Q: The target is the negative regulator GrlR from Enterobacterales: MKDGLYHVHFKSNQQDFGAGVVTVRQGKVNGGDFGYFYQGDISEDAALLKVTRFNDQVTSVFGPVKEFMLDLKVKPVMGYHILDGHIQGRPDMQIQIHTRLLSDLV

The starting design is this minibinder: SIQQMLDFLDLAREAERETGPLKYFDVVLNHPLPDDPRERRALQVLKAFLRTIQRAHRDGASQEAILRLFDEARAAVEAFQQ

Backbone model:
């Protein structure tokens, strides 16, 4: 994925998590939404993201879990990048992140 | 582009056999129609096939029948590339 500012939409087999915004800069991902922030690494074909809950007013779909890792593959679909994988250690918990380029970075 | 549509069909067909049905259909079904007339018509054809595949799943069609629909979709879209 090229450097940029991206809209991200999280989908899971449990439920929809909503949407947020990330930066991608030299293979580093940083961003967040109303309840979570995300940090990690992304290459052409893979990503490893740490997701951290920071808003106590957000009900966690995973119970008391504050922090988890996502093991993801990068799939190009119709000019978008879809990050597709699972919560690390929980292959039954499948996650997709639909990304859309918003802008170049400043 | 038409090549991106063909690449999607290959990816979704493989996913049908291995990881799950209807993979990434929402990305394509929600994609805006392009201004280019040839690409616009190709995407309209692709969307129609995806809706047919969705219906076939709802009706309990066999995996073999579903995979044939993917093959038909690919051939129809590929025809716009020439």
């Amino acid at each position: 994925m090229k450097d940029g500012l991206y809209h991200v939409h999280f989908k899971s087999n449990q439920q929809d998590f909503g949407a947020g915004v990330v930066t991608v800069r030299q293979g580093k991902v940083n961003g967040g939404d109303f309840g979570y922030f995300y940090q990690g690494d992304i290459s052409e074909d893979a990503a490893l993201l740490k997701v951290t809950r920071f808003n106590d007013q957000v009900t966690s779909v995973f119970g008391p879990v504050k922090e988890f890792m996502l093991d993801l593959k990068v799939k190009p679909v119709m000019g978008y990048h879809i990050l597709d994988g699972h919560i690390q250690g929980r292959p039954d918990m499948q996650i997709q992140i639909h990304t859309r380029l918003l802008s170049d970075l400043v | 582009s038409i090549q991106q549509m063909l690449d999607f069909l290959d990816l979704a067909r493989e996913a049908e056999r291995e990881t799950g049905p209807l993979k990434y259909f929402d990305v394509v079904l929600n994609h805006p129609l392009p201004d280019d007339p040839r690409e616009r018509r190709a995407l309209q054809v692709l969307k129609a096939f995806l809706r047919t595949i969705q219906r076939a799943h709802r009706d309990g069609a066999s995996q073999e029948a579903i995979l044939r629909l993917f093959d038909e979709a690919r051939a129809a879209v590929e025809a716009f590339q020439q």

A: Every structure and binding change discussed here is a computational prediction, not an experimental observation.

Q: The first round puts glutamate in place of the binder's Gln4, in helix 1, and glutamine in place of its loop residue His31. Both originals touch the target's Met78, and His31 also meets Tyr80. Would the complex be more or less stable?

A: Less stable, by prediction, so the start remains the working design. Both replacements reach Met78, but target Tyr80 loses contact with binder positions 31 and 27. A ring at 31 may suit Tyr80 better, though the glutamate could also be responsible.

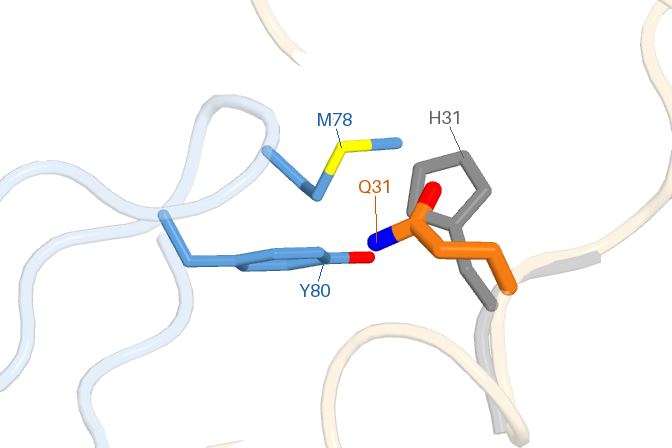
Glutamine in place of His31 near target Met78 and Tyr80, with the old side chain gray, the new one orange and target residues blue. Only one of the repeated predictions is pictured each time, with dashes for its possible hydrogen bonds; a bond that most other predictions lack is treated as absent in the text.

Q: Next come serine in place of Gln4 and lysine in place of Leu43, in helix 3. Gln4 rests on target Met78, which Leu43 only grazes. How does binding change?

A: Predicted binding erodes sharply, and the binder has no reliable placement. Serine may be too short to cover Met78, or lysine may disturb a hydrophobic part of the fold.

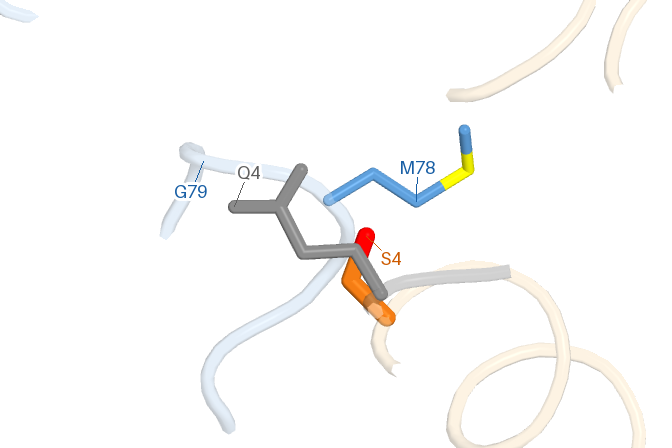
Serine in place of Gln4, with target Met78 and Gly79.

Q: I only have budget for predicted improvements. Does phenylalanine in place of His31, which touches target Met78 and Tyr80, qualify alongside arginine in place of the binder's Glu78, a helix 4 residue without lasting target contact?

A: It doesn't; predicted binding is flat, so neither edit stays. Phenylalanine keeps both partners and the arginine finds none, which fits the idea that position 31 suits a ring, polar or not.

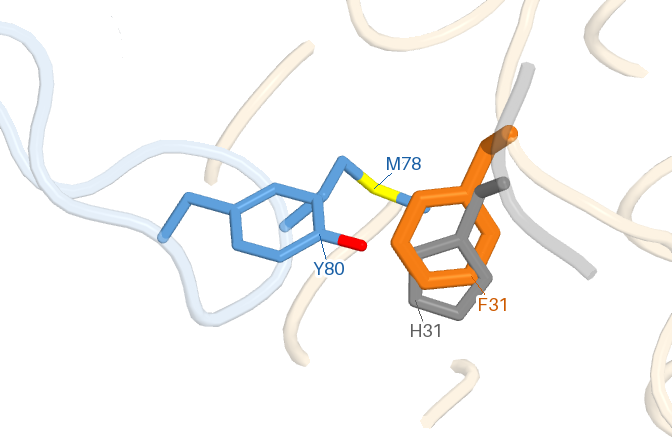
Phenylalanine in place of His31, with target Met78 and Tyr80.

Q: Binder Leu11, in helix 1, lies against target Lys75, and Asp26, in helix 2, forms a salt bridge with target Lys11. With phenylalanine in place of Leu11 and glutamate in place of Asp26, is the complex more or less stable?

A: Much less stable in the model. Both contacts survive, binder Phe8 gains target Val77 and Met78, and His31 hydrogen-bonds to Tyr80. However, binder Tyr24 loses its packing against Val77, Asp84 and Gln96. The larger side chains may shift the binder enough to unseat that tyrosine.

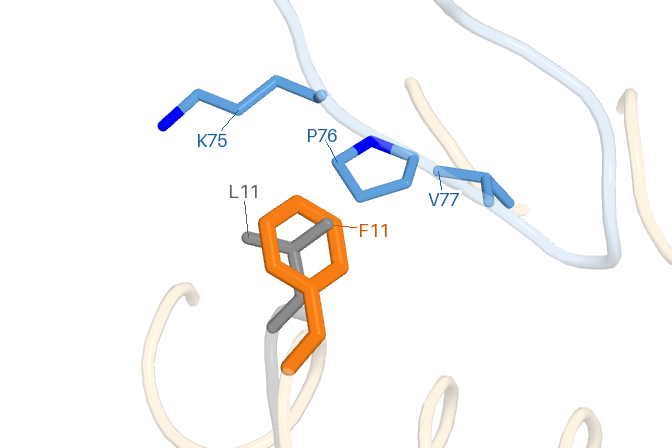
Phenylalanine in place of Leu11, with target Lys75, Pro76 and Val77.

Q: What do arginine in place of Gln4, beside target Met78, and arginine in place of Glu16, a helix 1 residue with no regular partner on the target, do to binding?

A: They boost predicted binding, and both enter the working design. Arg4 spans target Met78 and Gly79, His31 gains a hydrogen bond to Tyr80, and Arg16 stays clear. Arginine's long hydrocarbon stem plausibly covers this target loop better, although the charge reversal at 16 may contribute.

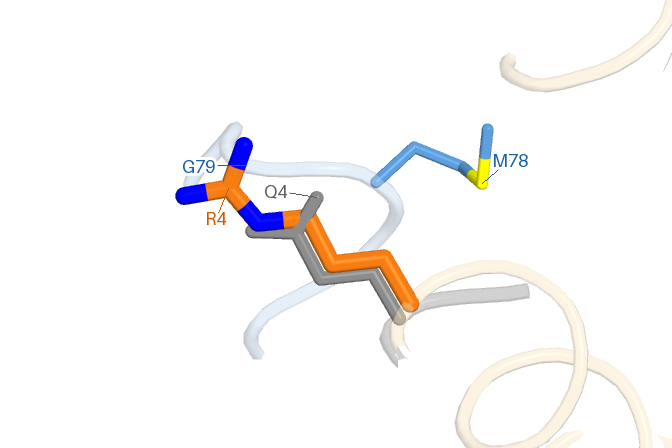
Arginine in place of Gln4, with target Met78 and Gly79.

Q: Binder Phe8, in helix 1, now touches target Val77, while Lys23, in a loop, pairs with target Asp84. Do leucine in place of Phe8 and methionine in place of Lys23 earn a place in my budget?

A: They don't; predicted binding falls steeply, and no dependable pose emerges. Methionine cannot form the salt bridge, and leucine fills less space than phenylalanine. Either could matter.

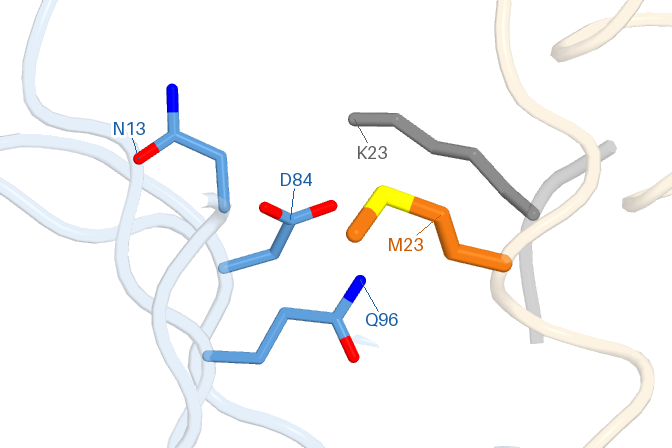
Methionine in place of Lys23, with the variant laid onto the earlier design's pose near target Asn13, Asp84 and Gln96.

Q: Suppose histidine goes in place of both Arg4, which covers target Met78 and Gly79, and Lys23, the partner of target Asp84. Is the complex more or less stable?

A: Far less stable, as computed. His4 reaches only Met78, and His23 trades the salt bridge for a hydrogen bond to target Gln96. Binder Val27 also loses Ile82, and His31 its hydrogen bond to Tyr80. Shorter and mostly uncharged, histidine probably substitutes poorly at one or both sites.

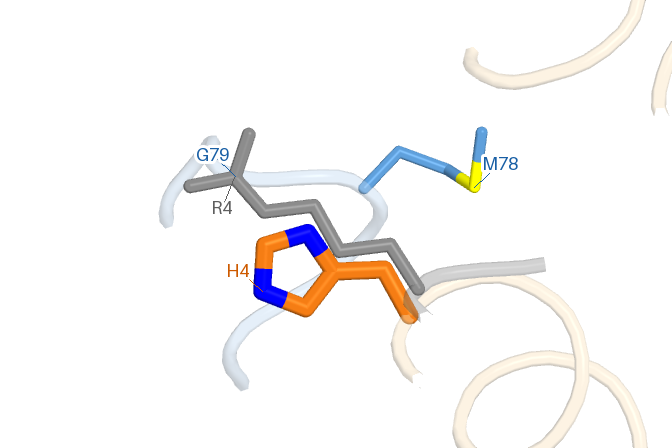
Histidine in place of Arg4, with target Met78 and Gly79.

Q: How does binding respond to glutamine in place of Leu11, which contacts target Lys75, and leucine in place of Val28, which meets target Met78 from helix 2?

A: It is predicted to weaken greatly. Gln11 leaves Lys75 and merely brushes target Pro76. Leu28 keeps Met78, but Arg4 loses Gly79. A polar amide may be a poor match for the hydrocarbon stem of Lys75, and the extra bulk at 28 could displace the target loop.

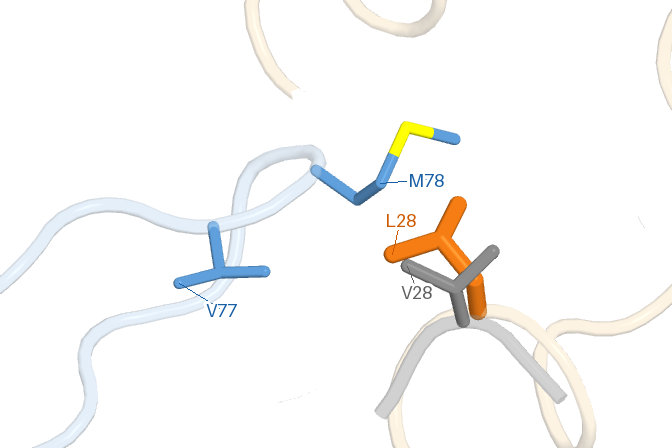
Leucine in place of Val28, with target Val77 and Met78.

Q: Would my budget cover alanine in place of Leu11 with glutamate in place of Asp26? The originals meet target Lys75 and Lys11, respectively.

A: No; modelled binding drops a long way. Ala11 loses contact, and Glu26 gives up the salt bridge, only skimming target His98, although binder Phe8 gains Met78. Alanine is probably too small. Both variants containing Glu26 fare badly, but both also replace Leu11, so the effects cannot be separated.

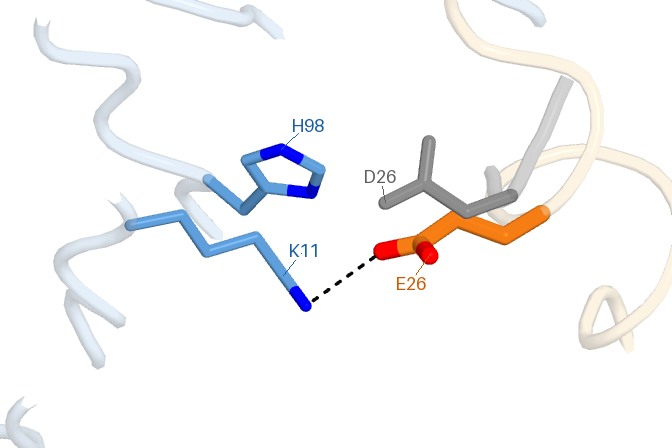
Glutamate in place of Asp26, with target Lys11 and His98.

Q: Neither the binder's Arg17, in helix 1, nor its Pro21, in a loop, keeps in touch with the target. With alanine in place of Arg17 and arginine in place of Pro21, is the complex more or less stable?

A: More stable, the model predicts, and the working design takes both edits. Ala17 stays clear, Arg21 just brushes target Gln94, and His31 loses its hydrogen bond to Tyr80. These contacts don't explain the gain. One possibility is that the loop carrying Lys23 and Tyr24 settles more favorably.

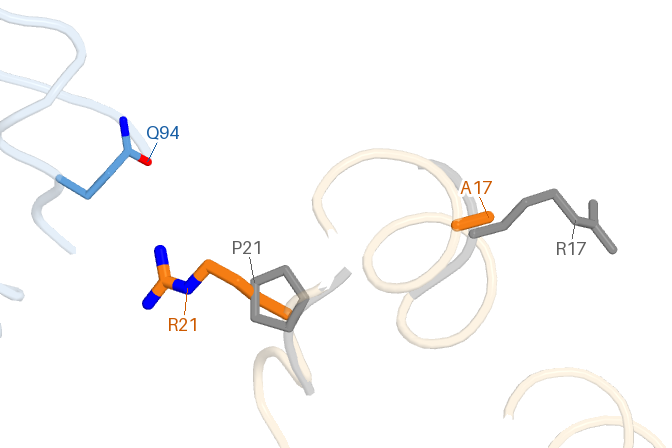
Arginine in place of Pro21 and alanine in place of Arg17, with target Gln94.

Q: What happens to binding with methionine in place of Ser1, at the binder's tip and without a stable target contact, and leucine in place of Arg4, which lies along target Met78 and Gly79?

A: Predicted binding stays about as it is, and the working design is unchanged. Leu4 holds Met78 but not Gly79, while Met1 lightly touches Met78. This suggests that hydrophobic cover of Met78 can stand in for arginine, perhaps with help from Met1.

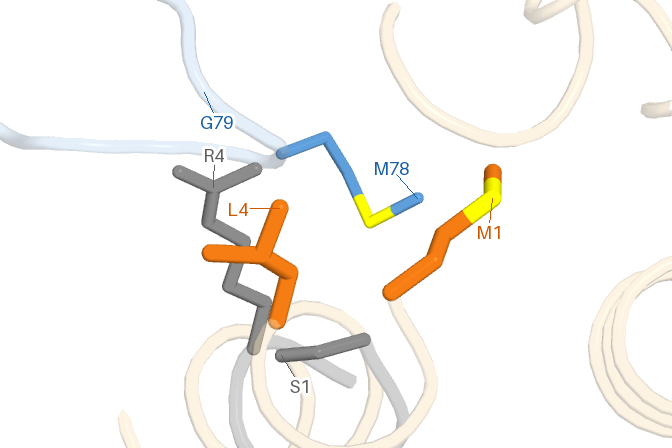
Leucine in place of Arg4 and methionine in place of Ser1, with target Met78 and Gly79.

Q: Binder Phe8 now only grazes target Val77, whereas Val27, in helix 2, nestles among target Val77, Tyr80 and Ile82. Is leucine in place of each worth my budget?

A: It isn't; predicted binding plunges, leaving no trustworthy pose. Leucine may overfill the hydrophobic spot that valine fits. Still, both variants with Leu8 lose their pose, so Phe8 could matter more than its light contact suggests, perhaps by supporting the fold.

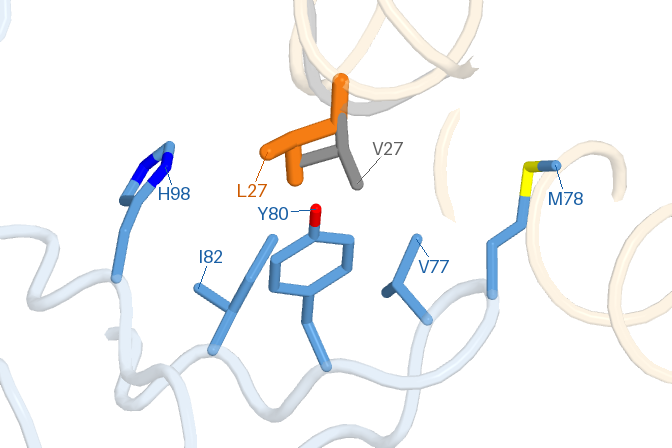
Leucine in place of Val27, with target Val77, Met78, Tyr80, Ile82 and His98.

Q: Take methionine in place of Arg4, next to target Met78 and Gly79, and asparagine in place of Asp59, which sits in helix 3 without engaging the target. More or less stable?

A: About equally stable by prediction, so neither is carried forward. Met4 retains both of arginine's partners, and Asn59 has none. Position 4 seems to depend more on a substantial hydrocarbon portion than on positive charge.

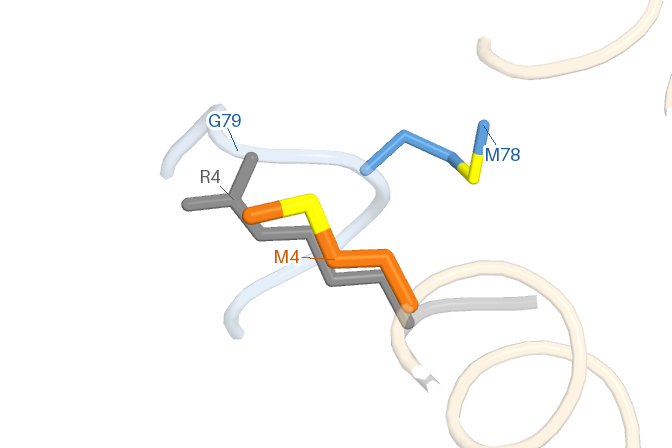
Methionine in place of Arg4, with target Met78 and Gly79.

Q: The binder's loop residue Tyr24 lies against target Lys75, Val77, Ile82, Asp84 and Gln96, and hydrogen-bonds to Asp84. How is binding affected by histidine in place of Tyr24, plus serine in place of Arg4, the neighbor of Met78 and Gly79?

A: It erodes severely in the prediction, and the binder cannot be placed with confidence. Histidine probably cannot match tyrosine's broad ring and far-reaching hydroxyl. Yet serine at 4 also accompanied a lost pose earlier, so histidine may not be the cause.

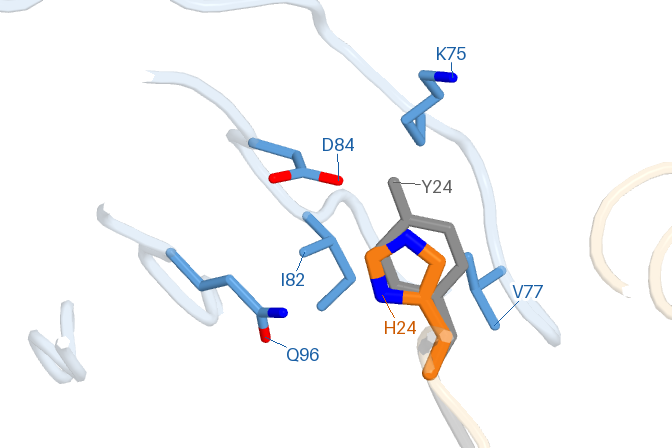
Histidine in place of Tyr24, with target Lys75, Val77, Ile82, Asp84 and Gln96.

Q: Do glutamine in place of Arg21, which skims target Gln94, and isoleucine in place of Lys23, which pairs with target Asp84, qualify for my budget?

A: They don't; predicted binding goes down. Neither new residue holds on to the target, and binder Leu11 loses Lys75, though His31 regains its hydrogen bond to Tyr80. The missing salt bridge is a likely reason, since every variant lacking Lys23 falls behind, albeit always with a second edit.

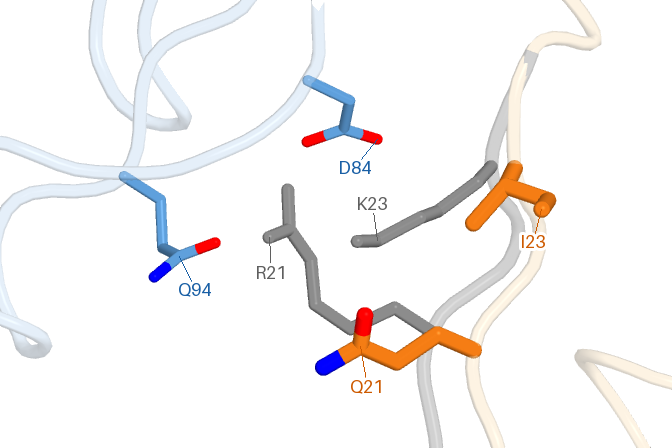
Isoleucine in place of Lys23 and glutamine in place of Arg21, with target Asp84 and Gln94.

Q: Consider glutamate in place of Phe8, in light contact with target Val77, and arginine in place of Val27, set among target Val77, Tyr80 and Ile82. Would the complex be more or less stable?

A: The prediction is much less stable, with no credible pose. Both edits bring charge into hydrophobic surroundings, where shedding water is probably costly, and arginine is also far larger than valine.

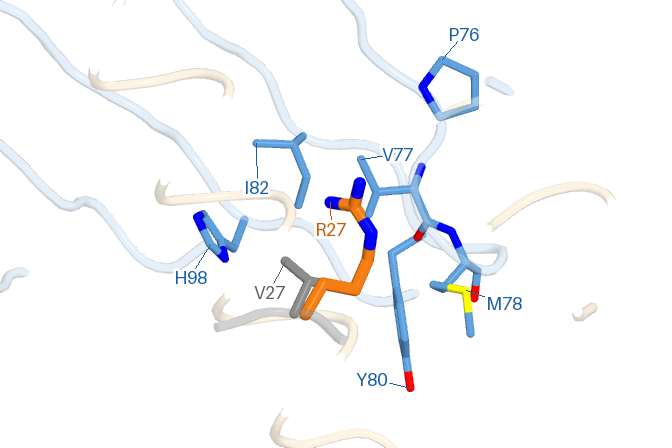
Arginine in place of Val27, with the variant laid onto the earlier design's pose near target Pro76, Val77, Met78, Tyr80, Ile82 and His98.

Q: Which design comes out best overall?

A: The working design with arginine in place of Gln4, Glu16 and Pro21, and alanine in place of Arg17. It has a confidently modelled interface and is predicted to bind far better than the start: SIQRMLDFLDLAREARAETGRLKYFDVVLNHPLPDDPRERRALQVLKAFLRTIQRAHRDGASQEAILRLFDEARAAVEAFQQ

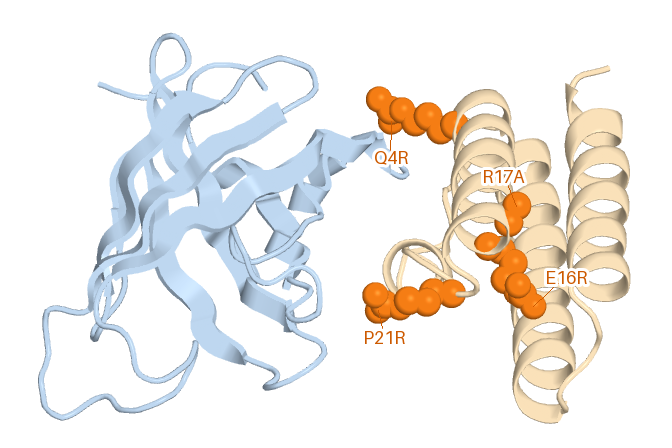
The whole final complex, with the target pale blue, the binder pale orange and side chains that differ from the start as orange spheres.

Q: What does this target want from a binder?

A: The predictions favor hydrophobic cover of the target's Val77, Met78, Tyr80 and Ile82, flanked by salt bridges. On the binder, that means compact valines at 27 and 28, Met5 beside Met78, and a ring, histidine or phenylalanine, at 31. Position 4 suits arginine, with methionine or leucine comparable in the combinations tried. Tyr24 supplies broad packing and a hydrogen bond to target Asp84, Leu11 rests against target Lys75, and Phe8 seems worth keeping. Binder Lys23 and Asp26 pair with target Asp84 and Lys11, respectively. Arg16, Ala17 and Arg21 accompany predicted gains, though contacts don't show why.

The predictions disfavor serine, glutamate or histidine at 4, removing the charge at 23, lengthening Asp26, replacing Phe8, Leu11 or Tyr24, enlarging either valine, and putting charge into the hydrophobic patch. Because every edit comes paired with another, these preferences for individual positions remain inferences.